Changing a Nanobody Against a YdhG-like Protein

The surface we are looking at is a stretch of beta strands and adjoining loops on a bacterial YdhG-like domain-containing protein. Its aromatic, aliphatic and charged side chains are what our binder, a nanobody, has to cover. Every structure and outcome here is computed, and none is measured.

The target sequence: MALSALDDKSKVPDVKELKRVLGRSHEHWESLITFLKSEYEPLDQMWNFGGKNWGWSLRLKQKKRTVLYMTPCEGNILVGFVLGEKAVKAAHESALPKSVLTVIDKAKKYAEGRGVRIEVGNKKDCEVVKKLAAIKMNN

The starting nanobody: EVQLVESGGGLVQPGGSLRLSCVGSGRSISDYIMGWYRQAPGQEPEFLARILTDGSTNYADSVKGRFTISRDLAKSTVYLQMDYLKPEDTAVYYCNASSFIWEEDAWGQGTQVTVSS

In silico complex, binder last:
């Protein structure tokens, strides 16, 4: 069972399929895309297929720098960040919810930083994602 | 999963140079932190170099200034240029692909580098 609800390697995701799998959460997906396109010009959007365990995820880059990843799940969005040490410090100095800071503190450490995943099911979650994007991109 | 195949190892004199190649298939290597490690018999694996998804690089102090990691995304290939090789560089060299988004840690089968007079 793939993490992404879009798991057909032969079919690159489109708007129709996104709306189908996301349901009510599609408005949050579009809200995030609109925000990110405006804030991080020029923004490249690239769908990548991660095999049978992961399915399709969208990688969002400003030039060469990855801002975040968006994975369409059934009725939900999973947003991924890789946060460097400077960004992690900045996150603790920000007004992020304590639950989010706990996720950051427990995240696996990679060479370039910590891998953080945030579920997005409402507007409050979208605001967390927007704050984390700013923290990552300013650090 | 990404599959990795190393090549370019061999026998070289002290002071010599080699270029290792690592070809990735199955997925785009652009989503991976690509790295080089080495292991001599009876020792722990040693980190040498990595290239991050944004193209920036890190090196272990033991090889800084002598080794250079690079990649060619169009060829799905990562390179390790090794200069001023020393007998203590003798080891099996491994390519690694690590991905946060795919929670994947893939390794090649390794290529032998021997530095000997």
């Amino acid at each position: 069972m793939a993490l992404s609800a879009l798991d057909d390697k032969s079919k690159v995701p489109d708007v129709k399929e996104l709306k189908r799998v996301l349901g009510r959460s599609h408005e949050h997906w579009e809200s995030l895309i609109t925000f990110l396109k405006s804030e991080y010009e020029p923004l490249d959007q690239m769908w990548n297929f991660g095999g049978k365990n992961w399915g399709w995820s969208l990688r969002l880059k400003q030039k060469k720098r990855t801002v975040l990843y968006m994975t369409p799940c059934e009725g939900n969005i999973l947003v991924g960040f890789v946060l460097g040490e400077k960004a992690v410090k900045a996150a603790h100095e920000s007004a992020l919810p304590k639950s989010v800071l706990t996720v950051i503190d427990k995240a696996k450490k990679y060479a370039e930083g910590r891998g953080v995943r945030i579920e997005v099911g409402n507007k409050k979650d979208c605001e967390v994602v927007k704050k984390l994007a700013a923290i990552k991109m300013n650090n | 999963e990404v599959q990795l195949v190393e090549s370019g190892g061999g026998l070289v004199q002290p002071g010599g140079s080699l270029r290792l190649s690592c070809v990735g298939s199955g997925r785009s290597i652009s989503d991976y932190i690509m790295g080089w490690y080495r292991q001599a018999p009876g020792q722990e694996p040693e980190f040498l170099a990595r290239i991050l998804t944004d193209g920036s690089t890190n090196y272990a102090d033991s090889v800084k200034g002598r080794f250079t990691i690079s990649r060619d995304l169009a060829k799905s290939t990562v390179y390790l240029q090794m200069d001023y090789l020393k007998p203590e560089d003798t080891a099996v060299y491994y390519c690694n692909a690590s991905s946060f988004i795919w929670e994947e840690d893939a390794w090649g089968q390794g290529t032998q580098v021997t530095v000997s007079s």

Residues are numbered sequentially along each chain, without an antibody numbering scheme. Each step is compared with the parent sequence, meaning the best design so far.

We begin with I33L in CDR1 and W102R in CDR3. The starting nanobody has no reliable placement on the target, so neither old residue has contacts we can trust. How would you classify the predicted effect on affinity: enhancing, neutral or detrimental? Detrimental. The variant has no reliable placement either, so contacts cannot explain the decline, and we drop both changes.

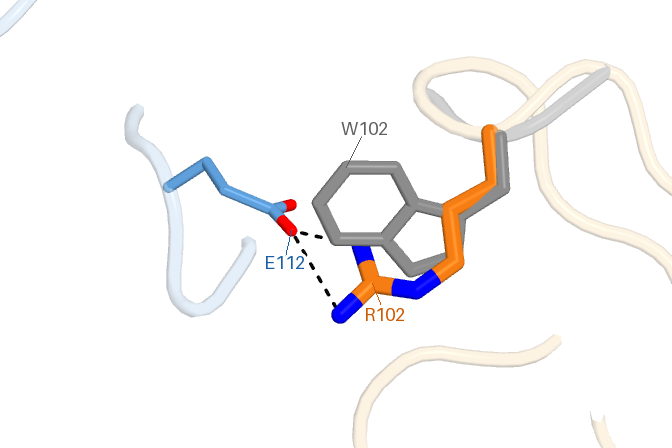
W102R near target Glu112, with the old binder laid onto the new pose; in the close-ups, old side chains are gray, new ones orange and target residues blue. Only one of the repeated predictions is pictured each time, with dashes for its possible hydrogen bonds; only those that persist from model to model count as bonds in the text.

If we introduce I33S alone, again replacing an isoleucine with no dependable contacts, should we expect the binder to improve? Yes, a large improvement is predicted. The nanobody now settles on the target, and its Ser33 donates or shares a hydrogen bond with target Glu112. A small polar side chain probably fits beside this carboxylate where a bulky hydrocarbon does not. This becomes the parent sequence.

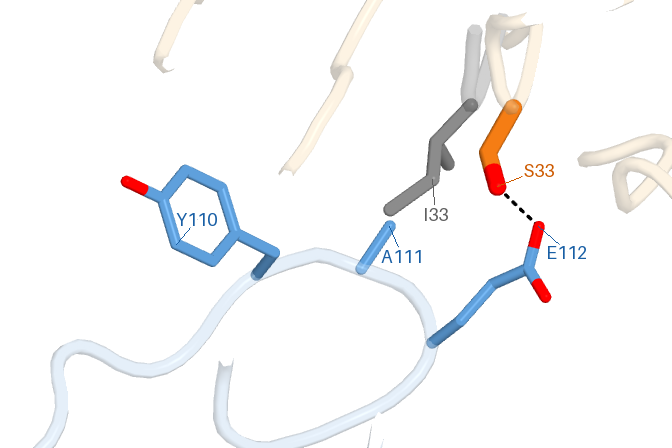
I33S with target Tyr110, Ala111 and Glu112.

Binder Leu52, in CDR2, rests against the same target Glu112. I wonder, does L52R leave the target more firmly bound in the model? No, less firmly. We might hope for a salt bridge, but the arginine finds no lasting partner. Binder Ser33 and Thr53 lose their hydrogen bonds to Glu112, while the binder gains others, from Ser98 to the target's Ala111 backbone and from the Phe100 backbone to Glu112. The long, charged side chain seems to disturb the fit around the glutamate, and Leu52 stays.

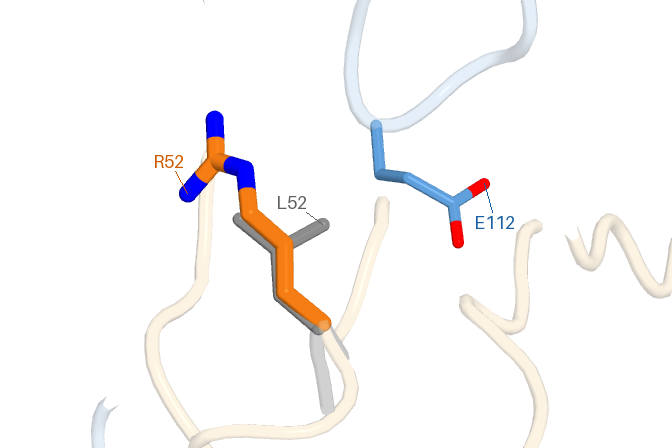
L52R with target Glu112.

In CDR3, binder Ile101 lies against target Ser57 and Tyr69, and its backbone hydrogen-bonds to target Arg117. Is the nanobody predicted to be a worse binder after I101L? No, it binds about the same. Leucine keeps the Tyr69 contact and the backbone bond, though the Ser57 contact goes, as does a hydrogen bond from binder Asp31 to target Asn48. Either isomer apparently serves, and the parent sequence stands.

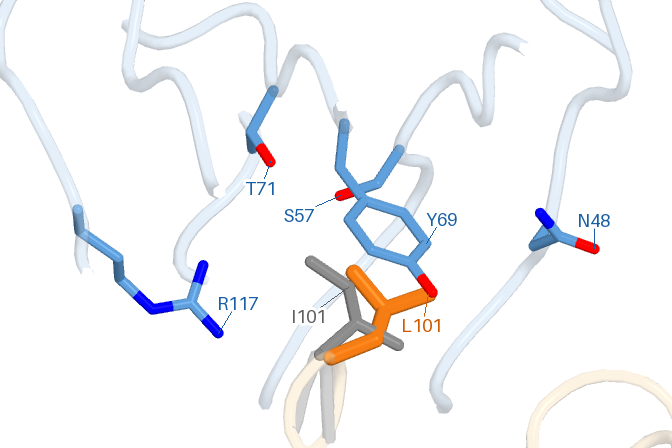
I101L with target Asn48, Ser57, Tyr69 and Arg117.

Its neighbor, binder Phe100, nestles among target Tyr69, Gly80, Val82, Tyr110, Gly115 and Arg117. Does F100W make the binder less effective? Yes, it is predicted to be less effective. Tryptophan keeps those neighbors and also reaches target Phe81, but CDR1 loses Arg27's packing on target Gly50, Ser30's backbone bond to target Arg59 and Ser33's bond to target Glu112. The larger ring may fit only by nudging the rest of the nanobody away. We keep phenylalanine.

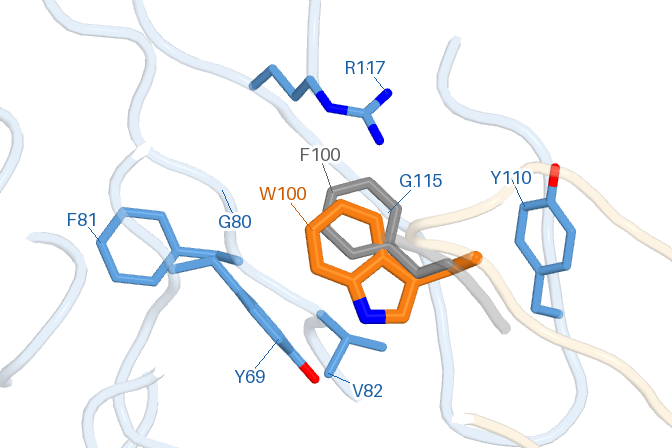
F100W with target Tyr69, Gly80, Phe81, Val82, Tyr110, Gly115 and Arg117.

Now take S33M with E104D. Binder Ser33 bonds to target Glu112, while Glu104 in CDR3 only grazes target Tyr110. Does the pair compromise predicted binding? Yes, severely. Methionine leans on target Ala111 in place of the Glu112 bond, and the shorter aspartate makes no stable contact. Renewed bulk at position 33 is a plausible cause, though we cannot separate the changes. Neither is kept.

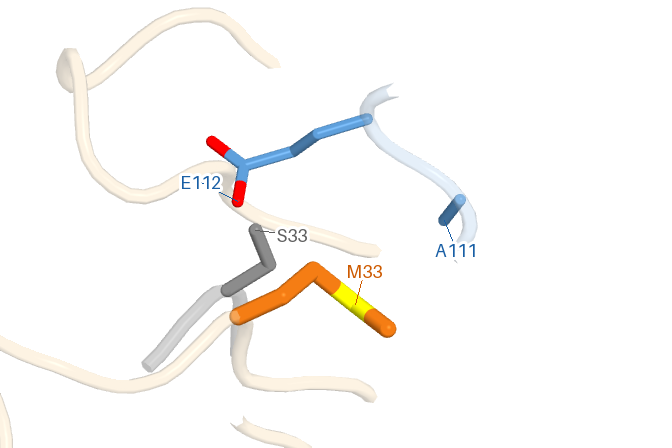
S33M with target Ala111 and Glu112.

Binder Arg50, in CDR2, sits against target Ala111. Would you call R50N enhancing, neutral or detrimental? The prediction is neutral. Asparagine only brushes Ala111, which suggests that neither this packing nor the positive charge contributes much. The parent sequence keeps its arginine.

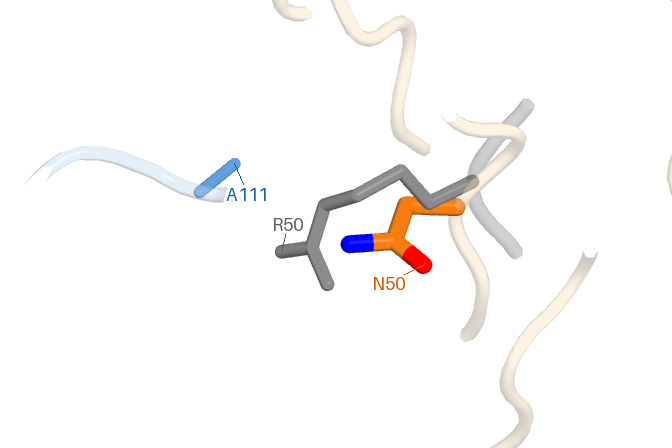
R50N with target Ala111.

Suppose we combine S33L with I101P, replacing the serine bonded to target Glu112 and the isoleucine that meets target Ser57, Tyr69 and Arg117. Should we expect an improvement? No, a steep decline is predicted, and the nanobody loses its reliable placement. Leucine returns bulk to position 33, while proline has no amide hydrogen and restricts the CDR3 backbone where it bonds to Arg117. Either could be responsible, and both are dropped.

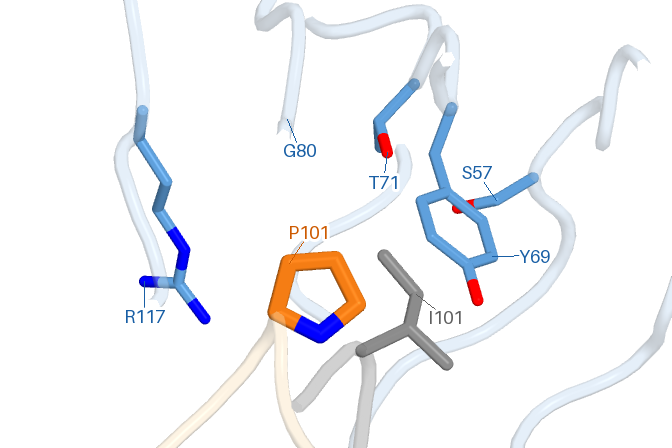
I101P with target Ser57, Tyr69, Thr71, Gly80 and Arg117.

The next step joins R27I, S30Q and I101T. Binder Arg27 lies on target Gly50 and bonds to its backbone, Ser30's backbone bonds to target Arg59, and Ile101 makes the contacts just described. I am curious whether you expect the target to be held more firmly. The model says far less firmly, with no trustworthy pose. Isoleucine cannot make arginine's side-chain hydrogen bonds, and threonine offers target Tyr69 less hydrocarbon, but no single change can be blamed. We discard the set.

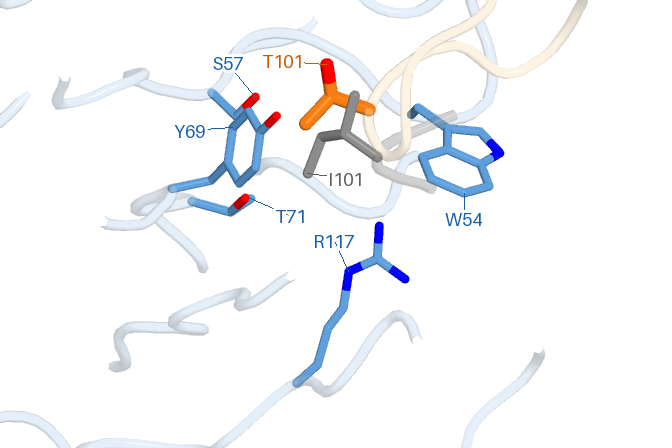
I101T with target Trp54, Ser57, Tyr69, Thr71 and Arg117.

Binder Asp54, in CDR2, touches target Lys64. Is this a worse binder after D54F? Yes, far worse by prediction, with no dependable placement. An acid suits the neighborhood of a lysine, and a large nonpolar ring probably does not, although so modest a contact hardly explains the whole loss. Asp54 stays.

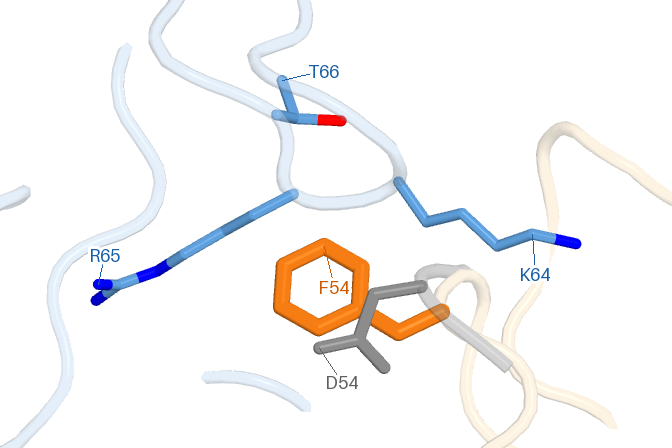
D54F with target Lys64, Arg65 and Thr66.

Return to binder Phe100, in its pocket between target Tyr69, Val82, Tyr110 and their neighbors. Does F100L render the binder less effective? Yes, much less effective in the computation, which can no longer place it with confidence. Leucine is hydrophobic too, but smaller and not flat. Together with the tryptophan result, this suggests that the pocket selects for phenylalanine's size and shape, so we retain it.

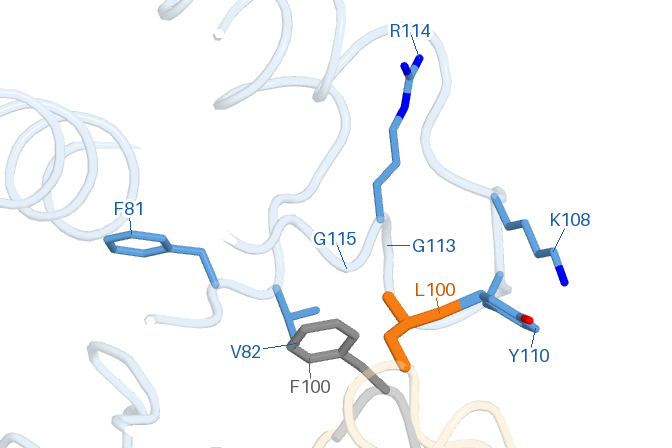
F100L with target Phe81, Val82, Tyr110 and Gly115.

Consider S98W, F100T and E103F, all in CDR3. Binder Ser98 skims target Tyr110 and Ala111, Phe100 fills its pocket, and Glu103 lies against target Trp54 while forming a salt bridge with target Arg117. Do these changes compromise binding? Yes, the predicted loss is large, and no credible pose remains. Removing both the pocket's ring and the charge pair is a likely reason, though the shares are unknown. None is carried forward.

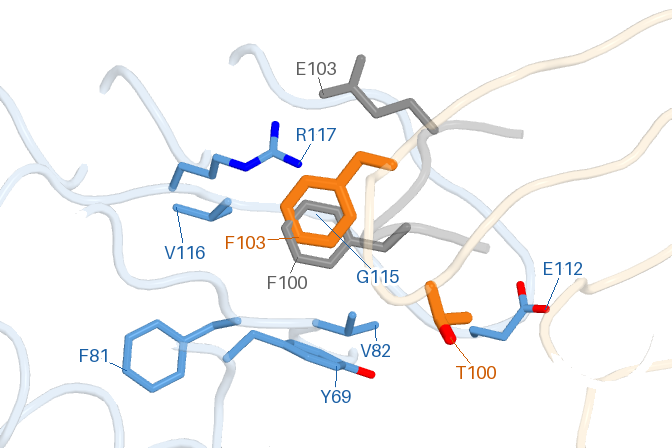
F100T and E103F with target Tyr69, Val82, Gly115 and Arg117.

Next come L52T and S98D, replacing the leucine against target Glu112 and the serine at the edge of target Tyr110 and Ala111. Is their effect enhancing, neutral or detrimental? It is predicted to be enhancing. Thr52 still meets Glu112, while Asp98 presses against Tyr110 and Ala111 and hydrogen-bonds to the Ala111 backbone. Binder Ser33 now packs against Glu112 too, and target Arg59 gains a backbone bond from binder Thr53 and a salt bridge with binder Asp54. Binder Trp102 loses a backbone bond to target Trp54. The added polar contacts may explain the gain, which belongs to the pair, and both changes enter the parent sequence.

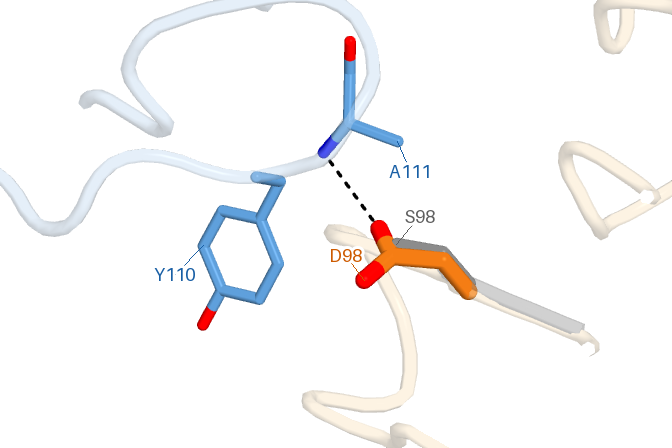
S98D with target Tyr110 and Ala111.

If we introduce D98M and E103Y, replacing the aspartate bonded to target Ala111 and the glutamate paired with target Arg117, should the binder improve? No, expect a sharp decline, with no convincing placement in the model. Methionine cannot reproduce the carboxylate's hydrogen bond, and tyrosine cannot form a salt bridge. One or both losses probably matter, and the acids stay.

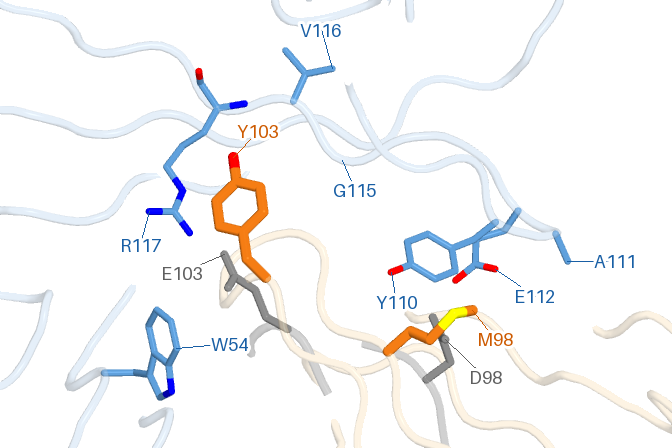
E103Y and D98M with target Trp54, Tyr110, Ala111 and Arg117.

Here are S30E, T52H and I101L together. Binder Ser30 bonds through its backbone to target Arg59, Thr52 touches target Glu112, and Ile101 lies on target Tyr69 with its backbone bonded to target Arg117. What do you think, is the target bound more firmly? Yes, more firmly, by prediction. His52 covers target Ala111 as well as Glu112, Leu101 keeps the isoleucine's contacts, and Glu30 only lightly meets target Met46, Arg59 and Lys61. The binder loses Asp31's packing on target Asn48, Ser33's bond to Glu112 and Thr53's backbone bond to Arg59. Histidine's wider coverage or an acid near basic residues may help, but the contacts do not settle it. All three changes join the parent sequence.

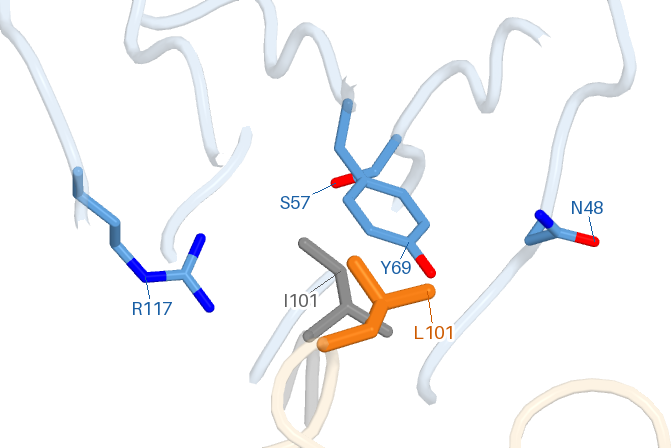
I101L with target Asn48, Ser57, Tyr69 and Arg117.

Now try S33E, F100Y and W102F. Binder Ser33 rests on target Glu112, Phe100 occupies its pocket with a backbone bond to target Arg117, and Trp102 spreads over target Asn48, Phe49, Gly50 and Trp54. Is the resulting binder worse? Yes, it is predicted to bind far worse. The pose shifts: Tyr100 leaves the pocket for target Trp54 and Arg117, Phe102 moves to target Arg59 and Glu112, and Glu33 has no steady partner. Binder Arg27, Asp31 and Arg50 lose their holds on target Gly50, Arg59 and Ala111, respectively. Repulsion from Glu112, a hydroxyl in the pocket or the smaller ring at 102 could each contribute. The parent sequence stands.

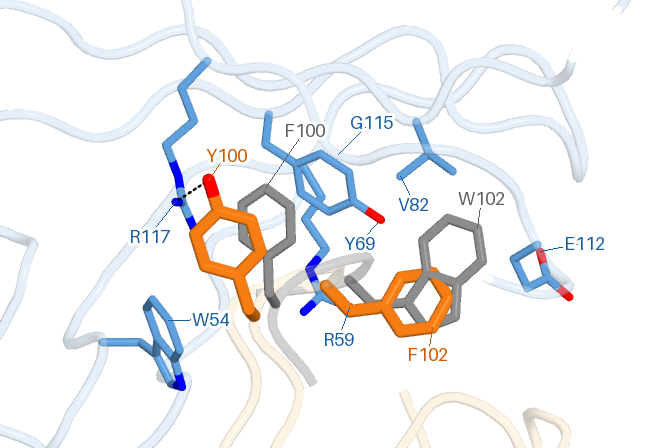
F100Y and W102F with target Trp54, Arg59, Tyr69, Glu112 and Arg117, the old binder laid onto the new pose.

Take the same binder residues, Ser33 at target Glu112, Phe100 in the pocket and Trp102 by target Trp54, and make S33R, F100M and W102Y. Does this render the binder less effective? Yes, far less effective in the prediction, and its placement becomes uncertain. Arginine complements Glu112 in charge but may be too large here, and methionine lacks the ring the pocket seems to prefer. The causes cannot be separated, and we keep none of these changes.

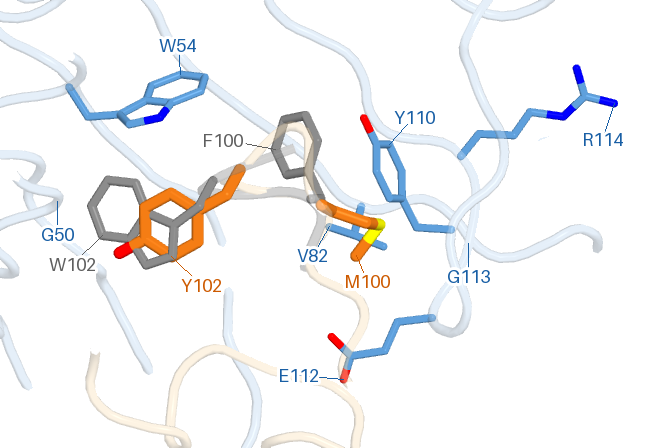
F100M and W102Y with target Gly50, Trp54, Val82 and Tyr110, the variant laid onto the earlier design's pose.

The best design overall therefore carries S30E, I33S, L52H, S98D and I101L. It has a confidently modelled interface and is predicted to bind far better than the starting nanobody.

Its sequence: EVQLVESGGGLVQPGGSLRLSCVGSGRSIEDYSMGWYRQAPGQEPEFLARIHTDGSTNYADSVKGRFTISRDLAKSTVYLQMDYLKPEDTAVYYCNADSFLWEEDAWGQGTQVTVSS

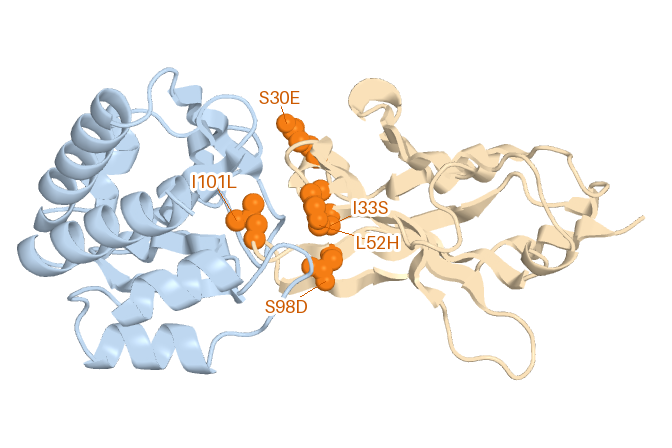
The whole final complex, with the target pale blue, the binder pale orange and the side chains that differ from the start as orange spheres.

So what does this target want? The predictions favor a CDR3 anchored by Phe100 in the pocket around target Tyr69, Val82 and Tyr110. Beside it they favor leucine or isoleucine at 101 against Tyr69, with the backbone free to bond to target Arg117. Binder Trp102 covers target Asn48 to Gly50 and Trp54, Glu103 pairs with Arg117, and Asp98 bonds to the target's Ala111 backbone, although these three were only ever changed in combination.

Around target Glu112, the predictions favor a small serine at binder position 33, whose size may matter more than its hydrogen bond, with histidine at 52 and a hydrogen-bonding Thr53. Binder Asp31 and Asp54 suit the basic target residues Arg59 and Lys64, and binder Arg27 holds the backbone of target Gly50. Binder position 50 appears more forgiving.

The predictions argue against bulk at binder position 33, arginine at 52, phenylalanine at 54, and a larger or smaller replacement for Phe100. With less certainty, they also disfavor proline or threonine at 101 and giving up the acids at 98 and 103.